# Shaping a minibinder against a bacterial DUF924 protein

The binder covers a largely helical surface of a bacterial DUF924 domain-containing protein, where aromatic side chains lie beside a polar, charged stretch. The binder has 66 residues and meets this surface mainly through its third, fourth and fifth helices.

Target sequence: MPKMPENDEVINFWFHEITPEHWFKKDDDFDALIKAKFDKTIAHAMAGRLDSWADSDAGCLALIIVLDQFTRNVYRDTPRAFAGDEMALALSLRCKERGYLDHPDANWRHFMLMPMMHSEDIHIQDASLPLFKELTTDRTHEFAVKHRDIVARFGRFPHRNAILGRPSTEEEIDFLKQPGSSF

Starting binder: EPKEKLLEMIKGLSDEDLKQFLDFFDKSNGSKGAMFAQYLFMSDEDFKKFSPKVRALLDFIHDYFV

Folding the sequences together gives this model.
């Protein structure tokens, strides 16, 4: 019988074993560390085998981190980096519906909400803005507004086009020349 | 051009404003990831302790260099 991963291992890693700078930088050694520690966990999450994690705030957040964050590290610059996004969004919405966003740790609330900021659905983007305003810093809310405005303008994130094999429009090409167009 | 604007904004800081900016920069150890994390996660109360010019500079850096 394969040993099932534990959600507290993910929480401990992301919030206690690494520093917040790792959340926002490209670092090949960090990507390799995540792959070495969590390759099996990502595979189980992507296969839907860890759904029971979503029965608690910590487990739901851990599953979001695996599907939304670890995939971006391990599968950087490939379409697979985004393959967990729909599952992560459903878990983010569960955090809202189950009251998990009442957690006192602002860093937890931030990552519970991140799948909404990553959505190419304008209705999800619009619904997220009051949550970011209430539950995160003003600067994180402004970052969410910038994401929403890109989706409102283009219906998608143009910086994903090359990775996903989506032809860019002329307007998107011009946008991609600007600083701050790629998150 | 964004680098020119950055230098112009830094040159426009008073000595007190420059100290605030340098303290933020030093806490980030020059790391883009640490600057981004500090900028996004610093409490709104602590962020408001920066002068308006320092806040505008930090916003600009986040928009163009992170």
């Amino acid at each position: 019988m394969p040993k099932m991963p534990e959600n507290d291992e993910v929480i401990n890693f992301w919030f206690h074993e690494i520093t917040p700078e790792h959340w926002f930088k490209k670092d090949d050694d960090f990507d390799a560390l995540i792959k070495a520690k969590f390759d099996k966990t990502i595979a189980h999450a992507m296969a839907g085998r860890l759904d029971s994690w979503a029965d608690s705030d910590a487990g739901c957040l851990a599953l979001i981190i695996v599907l939304d964050q670890f995939t971006r590290n391990v599968y950087r610059d490939t379409p697979r980096a985004f393959a967990g996004d729909e599952m992560a969004l459903a878990l983010s919405l569960r955090c809202k519906e189950r009251g998990y966003l009442d957690h006192p740790d602002a860093n937890w609330r931030h990552f519970m909400l991140m799948p909404m900021m990553h959505s190419e659905d304008i209705h999800i983007q619009d619904a997220s803005l009051p949550l970011f305003k209430e539950l995160t810093t003003d600067r994180t809310h402004e970052f969410a507004v910038k994401h929403r405005d890109i989706v409102a303008r283009f219906g998608r994130f143009p910086h994903r086009n090359a990775i996903l094999g989506r032809p860019s429009t002329e307007e998107e090409i011009d946008f991609l020349k600007q600083p701050g167009s790629s998150f | 051009e964004p680098k020119e604007k950055l230098l112009e904004m830094i040159k426009g800081l008073s000595d007190e404003d420059l100290k605030q900016f340098l303290d933020f920069f030093d806490k980030s150890n020059g790391s883009k990831g640490a600057m981004f994390a500090q900028y996004l996660f610093m409490s709104d109360e602590d962020f408001k302790k920066f002068s308006p010019k320092v806040r505008a500079l930090l916003d600009f850096i986040h928009d163009y260099f992170v």

Every structure and every effect on binding described here is predicted by computation, not measured. Each round makes one mutation in the binder and compares it with the parent sequence, the best design up to that point.

## The third helix and the aromatic patch

What does G33A do? Binder G33, in the third helix, only grazes target E21, F24 and K25. Predicted affinity rises, and A33 joins the parent sequence. The alanine rests against all three residues, and neighbouring binder A34 now reaches E21. The methyl group probably fills a small gap, and alanine also favors a helix more than glycine does.

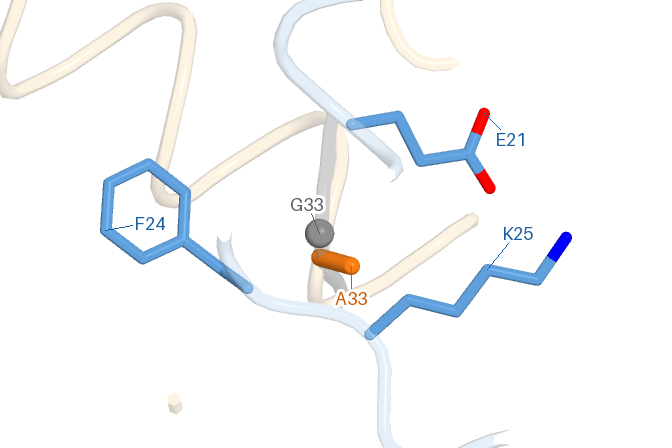
G33A beside target E21, F24 and K25, with the old side chain gray, the new one orange and target residues blue. Each close-up shows one of several predicted models, with close polar atoms joined by dashes; the text goes by what most predictions agree on, which may be fewer bonds.

How does a larger ring fare, with F36W? Binder F36 lies against target F24 and F143. Predicted affinity holds about level, so the parent sequence stays. Tryptophan touches the same two rings, while binder H62 loses contact with F143. The extra aromatic surface apparently buys nothing.

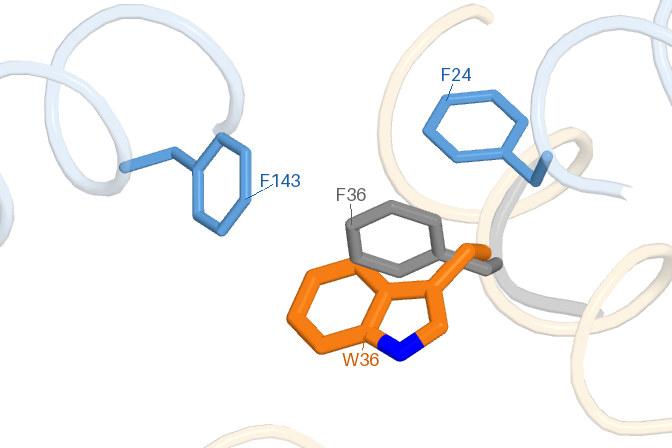
F36W with target F24 and F143.

What follows from adding a hydroxyl, with F41Y? Binder F41 nestles among target W23, F24, N107 and H110. Predicted affinity falls sharply, and phenylalanine stays. Tyrosine forms a hydrogen bond to H110 but no longer touches N107. The bond may not repay the cost of fitting a polar tip into this pocket.

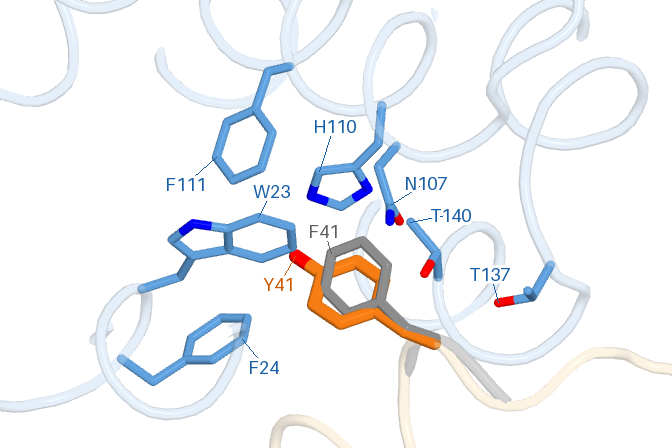
F41Y among target W23, F24, N107 and H110.

And a small side chain at 36, with F36T? This removes the binder ring that spans target F24 and F143. Predicted affinity hardly moves, and the mutation is not kept. Threonine touches F24 alone, which suggests that a ring here contributes less than its aromatic neighbours would lead one to expect.

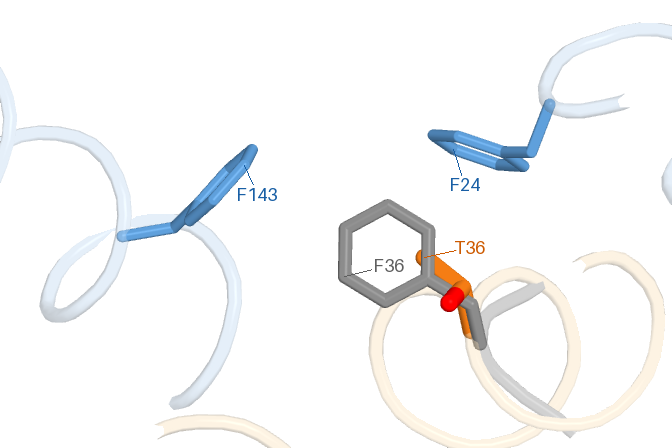
F36T with target F24 and F143.

## Along the third and fourth helices

What does one more methylene do, in D44E? Binder D44, in the fourth helix, touches target T137 and D138, hydrogen-bonds to the D138 backbone despite their like charges, and forms a salt bridge with R139. Predicted affinity falls steeply, so aspartate remains. Glutamate keeps all these contacts, though binder H62 leaves target F143. The contacts do not explain so large a loss; perhaps the longer chain makes them only under strain.

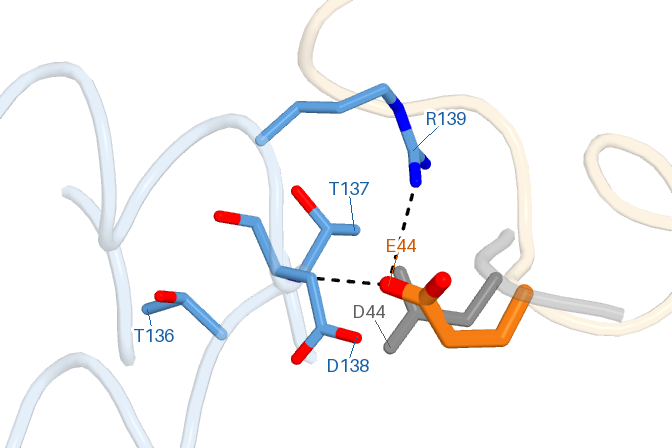
D44E beside target T137, D138 and R139.

How does the pocket respond to F41M? A flexible chain replaces the binder ring held by target W23, F24, N107 and H110. Predicted affinity is about the same, and the parent sequence stands. Methionine reaches all four residues, although binder A33 slips off target E21 and F24, and binder H62 off F143. Nonpolar bulk seems to matter more here than aromaticity.

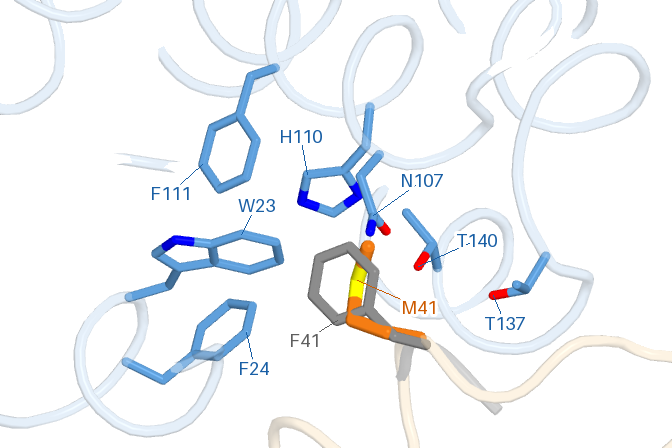
F41M among target W23, F24, N107 and H110.

What happens with A34P? Binder A34, early in the third helix, leans on target E21. There is a large fall in predicted affinity, and alanine is retained. Proline still touches E21, but the hydrogen bond from binder S31 to E21 disappears. Proline's rigid ring and missing amide hydrogen may distort this end of the helix.

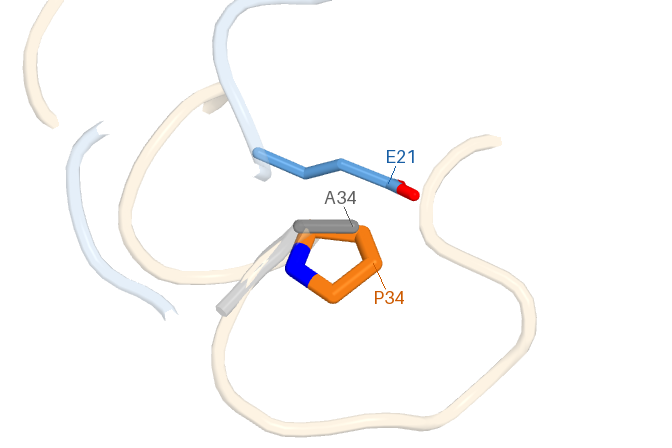
A34P next to target E21.

What comes of a small polar residue at 47, with F47T? Binder F47, in the fourth helix, lies against target R139. Predicted affinity falls a long way, and the mutation is dropped. Threonine touches R139 and hydrogen-bonds to it. Binder R55 gains salt bridges to target D138 and E142, while binder D59 nears the like-charged E142. Meanwhile, binder A33 leaves target F24, and the binder's L40 backbone loses its bond to target T140. Removing the ring probably shifts the binder, at a cost the new polar contacts cannot cover.

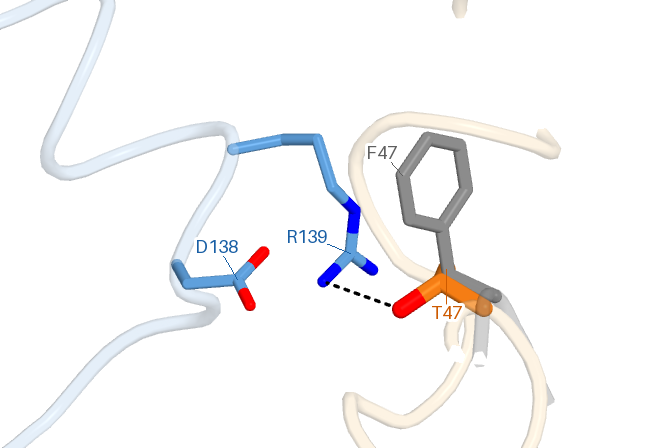
F47T with target D138 and R139.

## Around target F24, F143 and R139

What does a positive charge do at 36, in F36K? The parent sequence still has phenylalanine there, against target F24 and F143. Predicted affinity rises, and K36 is carried forward alongside A33. Lysine keeps both contacts and adds a hydrogen bond to the backbone of target F183. Its hydrocarbon stem likely stands in for the ring, while its amine makes a bond that phenylalanine, tryptophan and threonine did not.

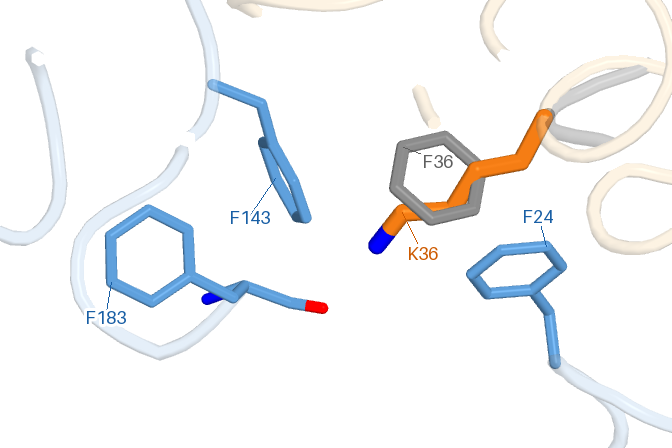
F36K with target F24, F143 and F183.

How does F41M behave with K36 present? Binder F41 still sits among target W23, F24, N107 and H110. Predicted affinity is essentially unchanged, so F41 stays. Methionine again meets all four, this time without losses elsewhere, supporting the idea that either nonpolar side chain can fill the pocket.

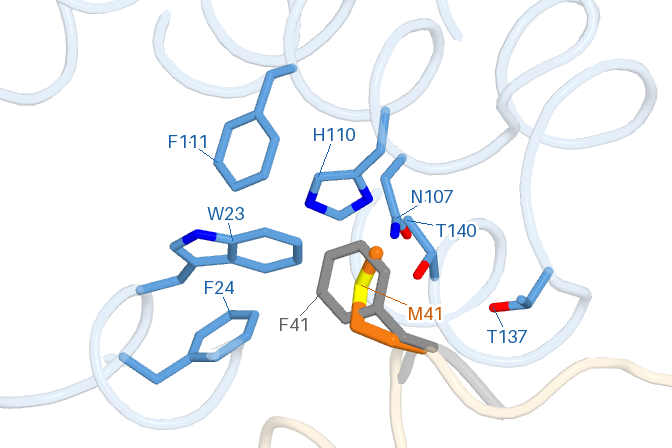
F41M in the K36 binder, among target W23, F24, N107 and H110.

What about a ring at 44, with D44F? Binder D44 touches target T137, bonds to the D138 backbone and pairs with R139. Predicted affinity falls heavily, and the parent sequence is kept. Phenylalanine merely brushes D138 and R139. It can make neither the hydrogen bond nor the salt bridge, which probably accounts for the loss.

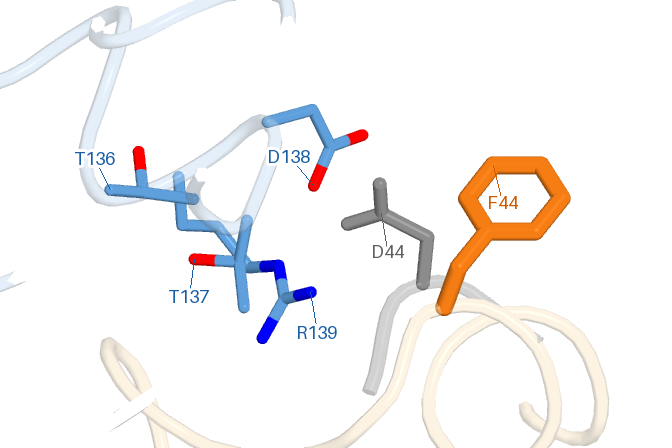
D44F beside target T137, D138 and R139.

## The fifth helix and the binder's wider surface

What does H62F change? Binder H62, in the fifth helix, rests on target F143. Predicted affinity stays about where it was, and histidine remains. Phenylalanine makes the same contact, so either ring appears to serve.

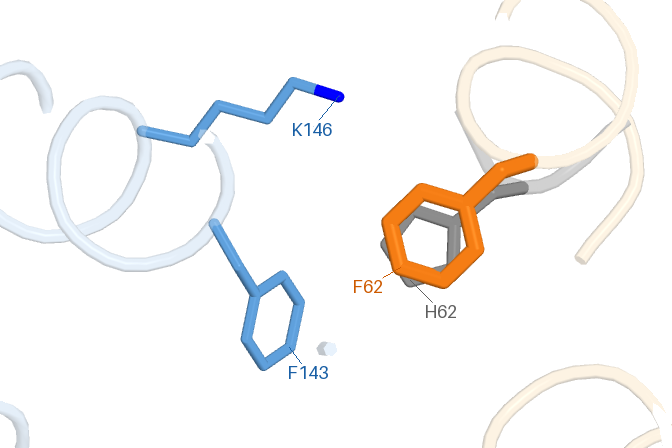
H62F near target F143 and K146.

Does Q38E make a difference? Binder Q38 is in the third helix but has no lasting contact with the target. Predicted affinity shows no real change, and the mutation is left out. Glutamate finds no partner either, so the added charge probably goes unfelt.

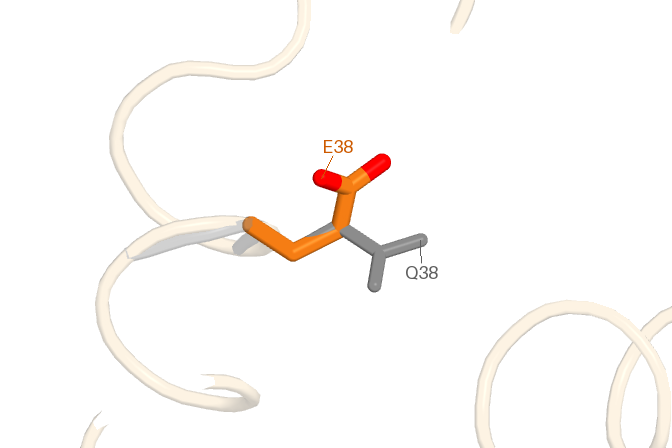
Q38E, with no target residue close enough to be drawn.

What is the effect of Y64N? Binder Y64, in the fifth helix, lies on target P179 in a loop. Predicted affinity is much as before, and the parent sequence keeps tyrosine. Asparagine scarcely reaches P179, suggesting that this contact is worth little.

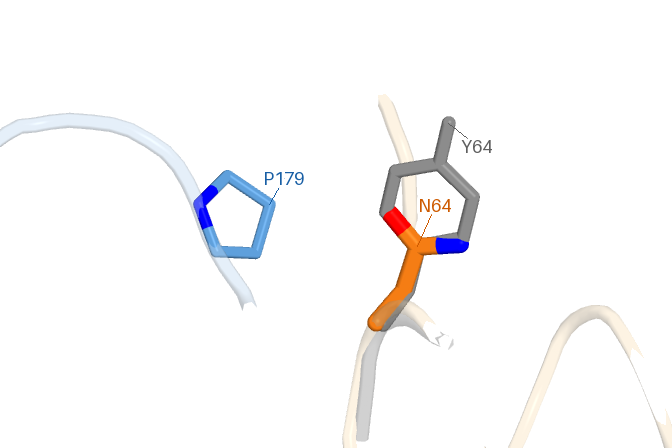
Y64N next to target P179.

And D17E, in the second helix? Binder D17 makes no steady contact with the target. Predicted affinity remains level, so aspartate stays. Glutamate likewise stays clear of the target, and the swap preserves the charge, which is consistent with the lack of effect.

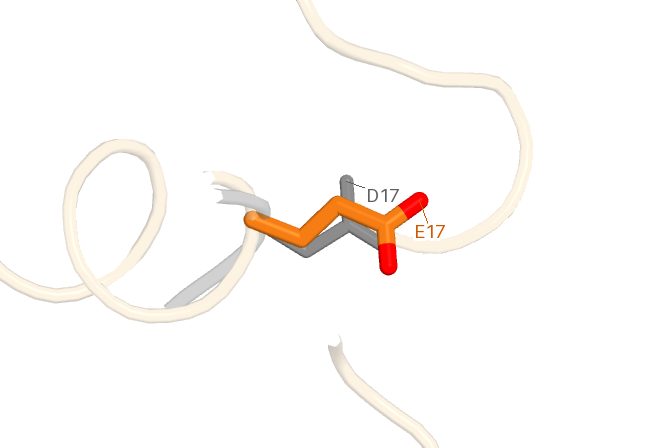
D17E, with no target residue close enough to be drawn.

What does an acid in the loop do, with S43E? Binder S43, between the third and fourth helices, only skims target R139. Predicted affinity neither rises nor falls appreciably, and serine is retained. Glutamate also just skims R139 and forms no salt bridge. An opposite charge nearby is apparently not enough without the geometry to pair.

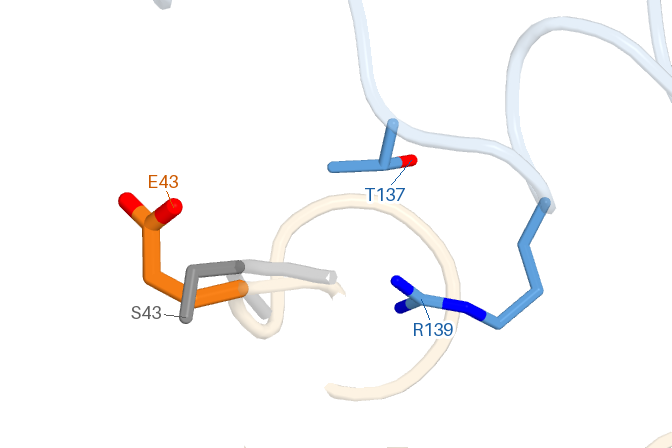
S43E near target T137 and R139.

What happens when D44R reverses the charge? Binder D44 pairs with target R139, touches T137 and bonds to the backbone of the like-charged D138. Predicted affinity falls sharply, and aspartate stays. Arginine forms a salt bridge with D138 and hydrogen-bonds to the backbones of target K133 and T136, but gives up the R139 pairing and the bond to the D138 backbone. Taken with glutamate and phenylalanine, this suggests that the site needs both aspartate's charge and its short reach.

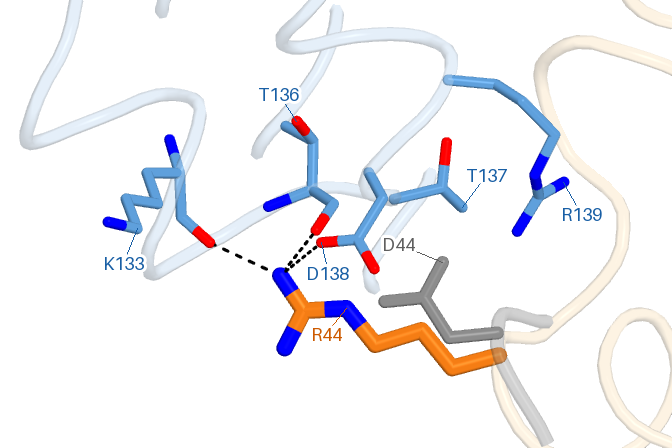
D44R among target K133, T136, D138 and R139.

## What this target wants from a binder

The best design carries G33A and F36K. Its predicted affinity is far above that of the starting binder, and its interface is modelled with confidence.

Final binder: EPKEKLLEMIKGLSDEDLKQFLDFFDKSNGSKAAMKAQYLFMSDEDFKKFSPKVRALLDFIHDYFV

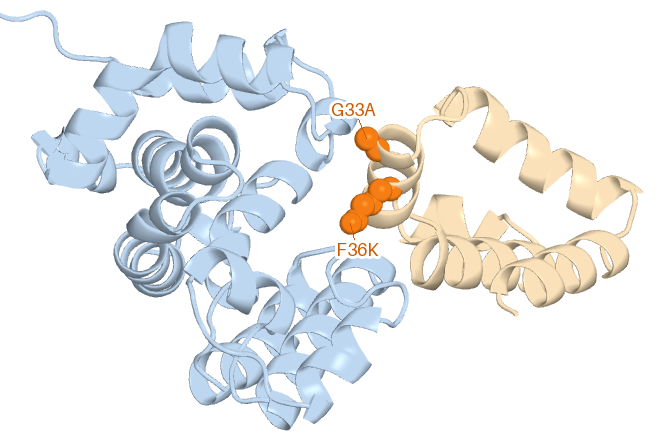
The whole final complex, with the target pale blue, the binder pale orange and the side chains that differ from the start as orange spheres.

On the aromatic patch, the predictions favor a closely fitting third helix. That means alanine over glycine at binder position 33, and lysine at 36 to lie across target F24 and F143 and reach the F183 backbone. Position 41 wants a nonpolar side chain, phenylalanine or methionine, against target W23, F24, N107 and H110. Binder A37 and L40 also cover target F24, though neither was varied.

On the charged stretch, the predictions favor aspartate at binder 44 and phenylalanine at 47, both engaging target R139. The binder backbone at 39, 40 and 42 adds hydrogen bonds to this stretch, and binder D63 pairs with target K146; these positions are untested. Binder positions 17, 38, 43, 62 and 64 each tolerate the one substitution tried.

The predictions argue against proline at 34, tyrosine at 41, threonine at 47, and glutamate, phenylalanine or arginine at 44. New hydrogen bonds and salt bridges accompany several of those losses, so the modelled interface seems to reward an added polar contact only when the existing fit survives.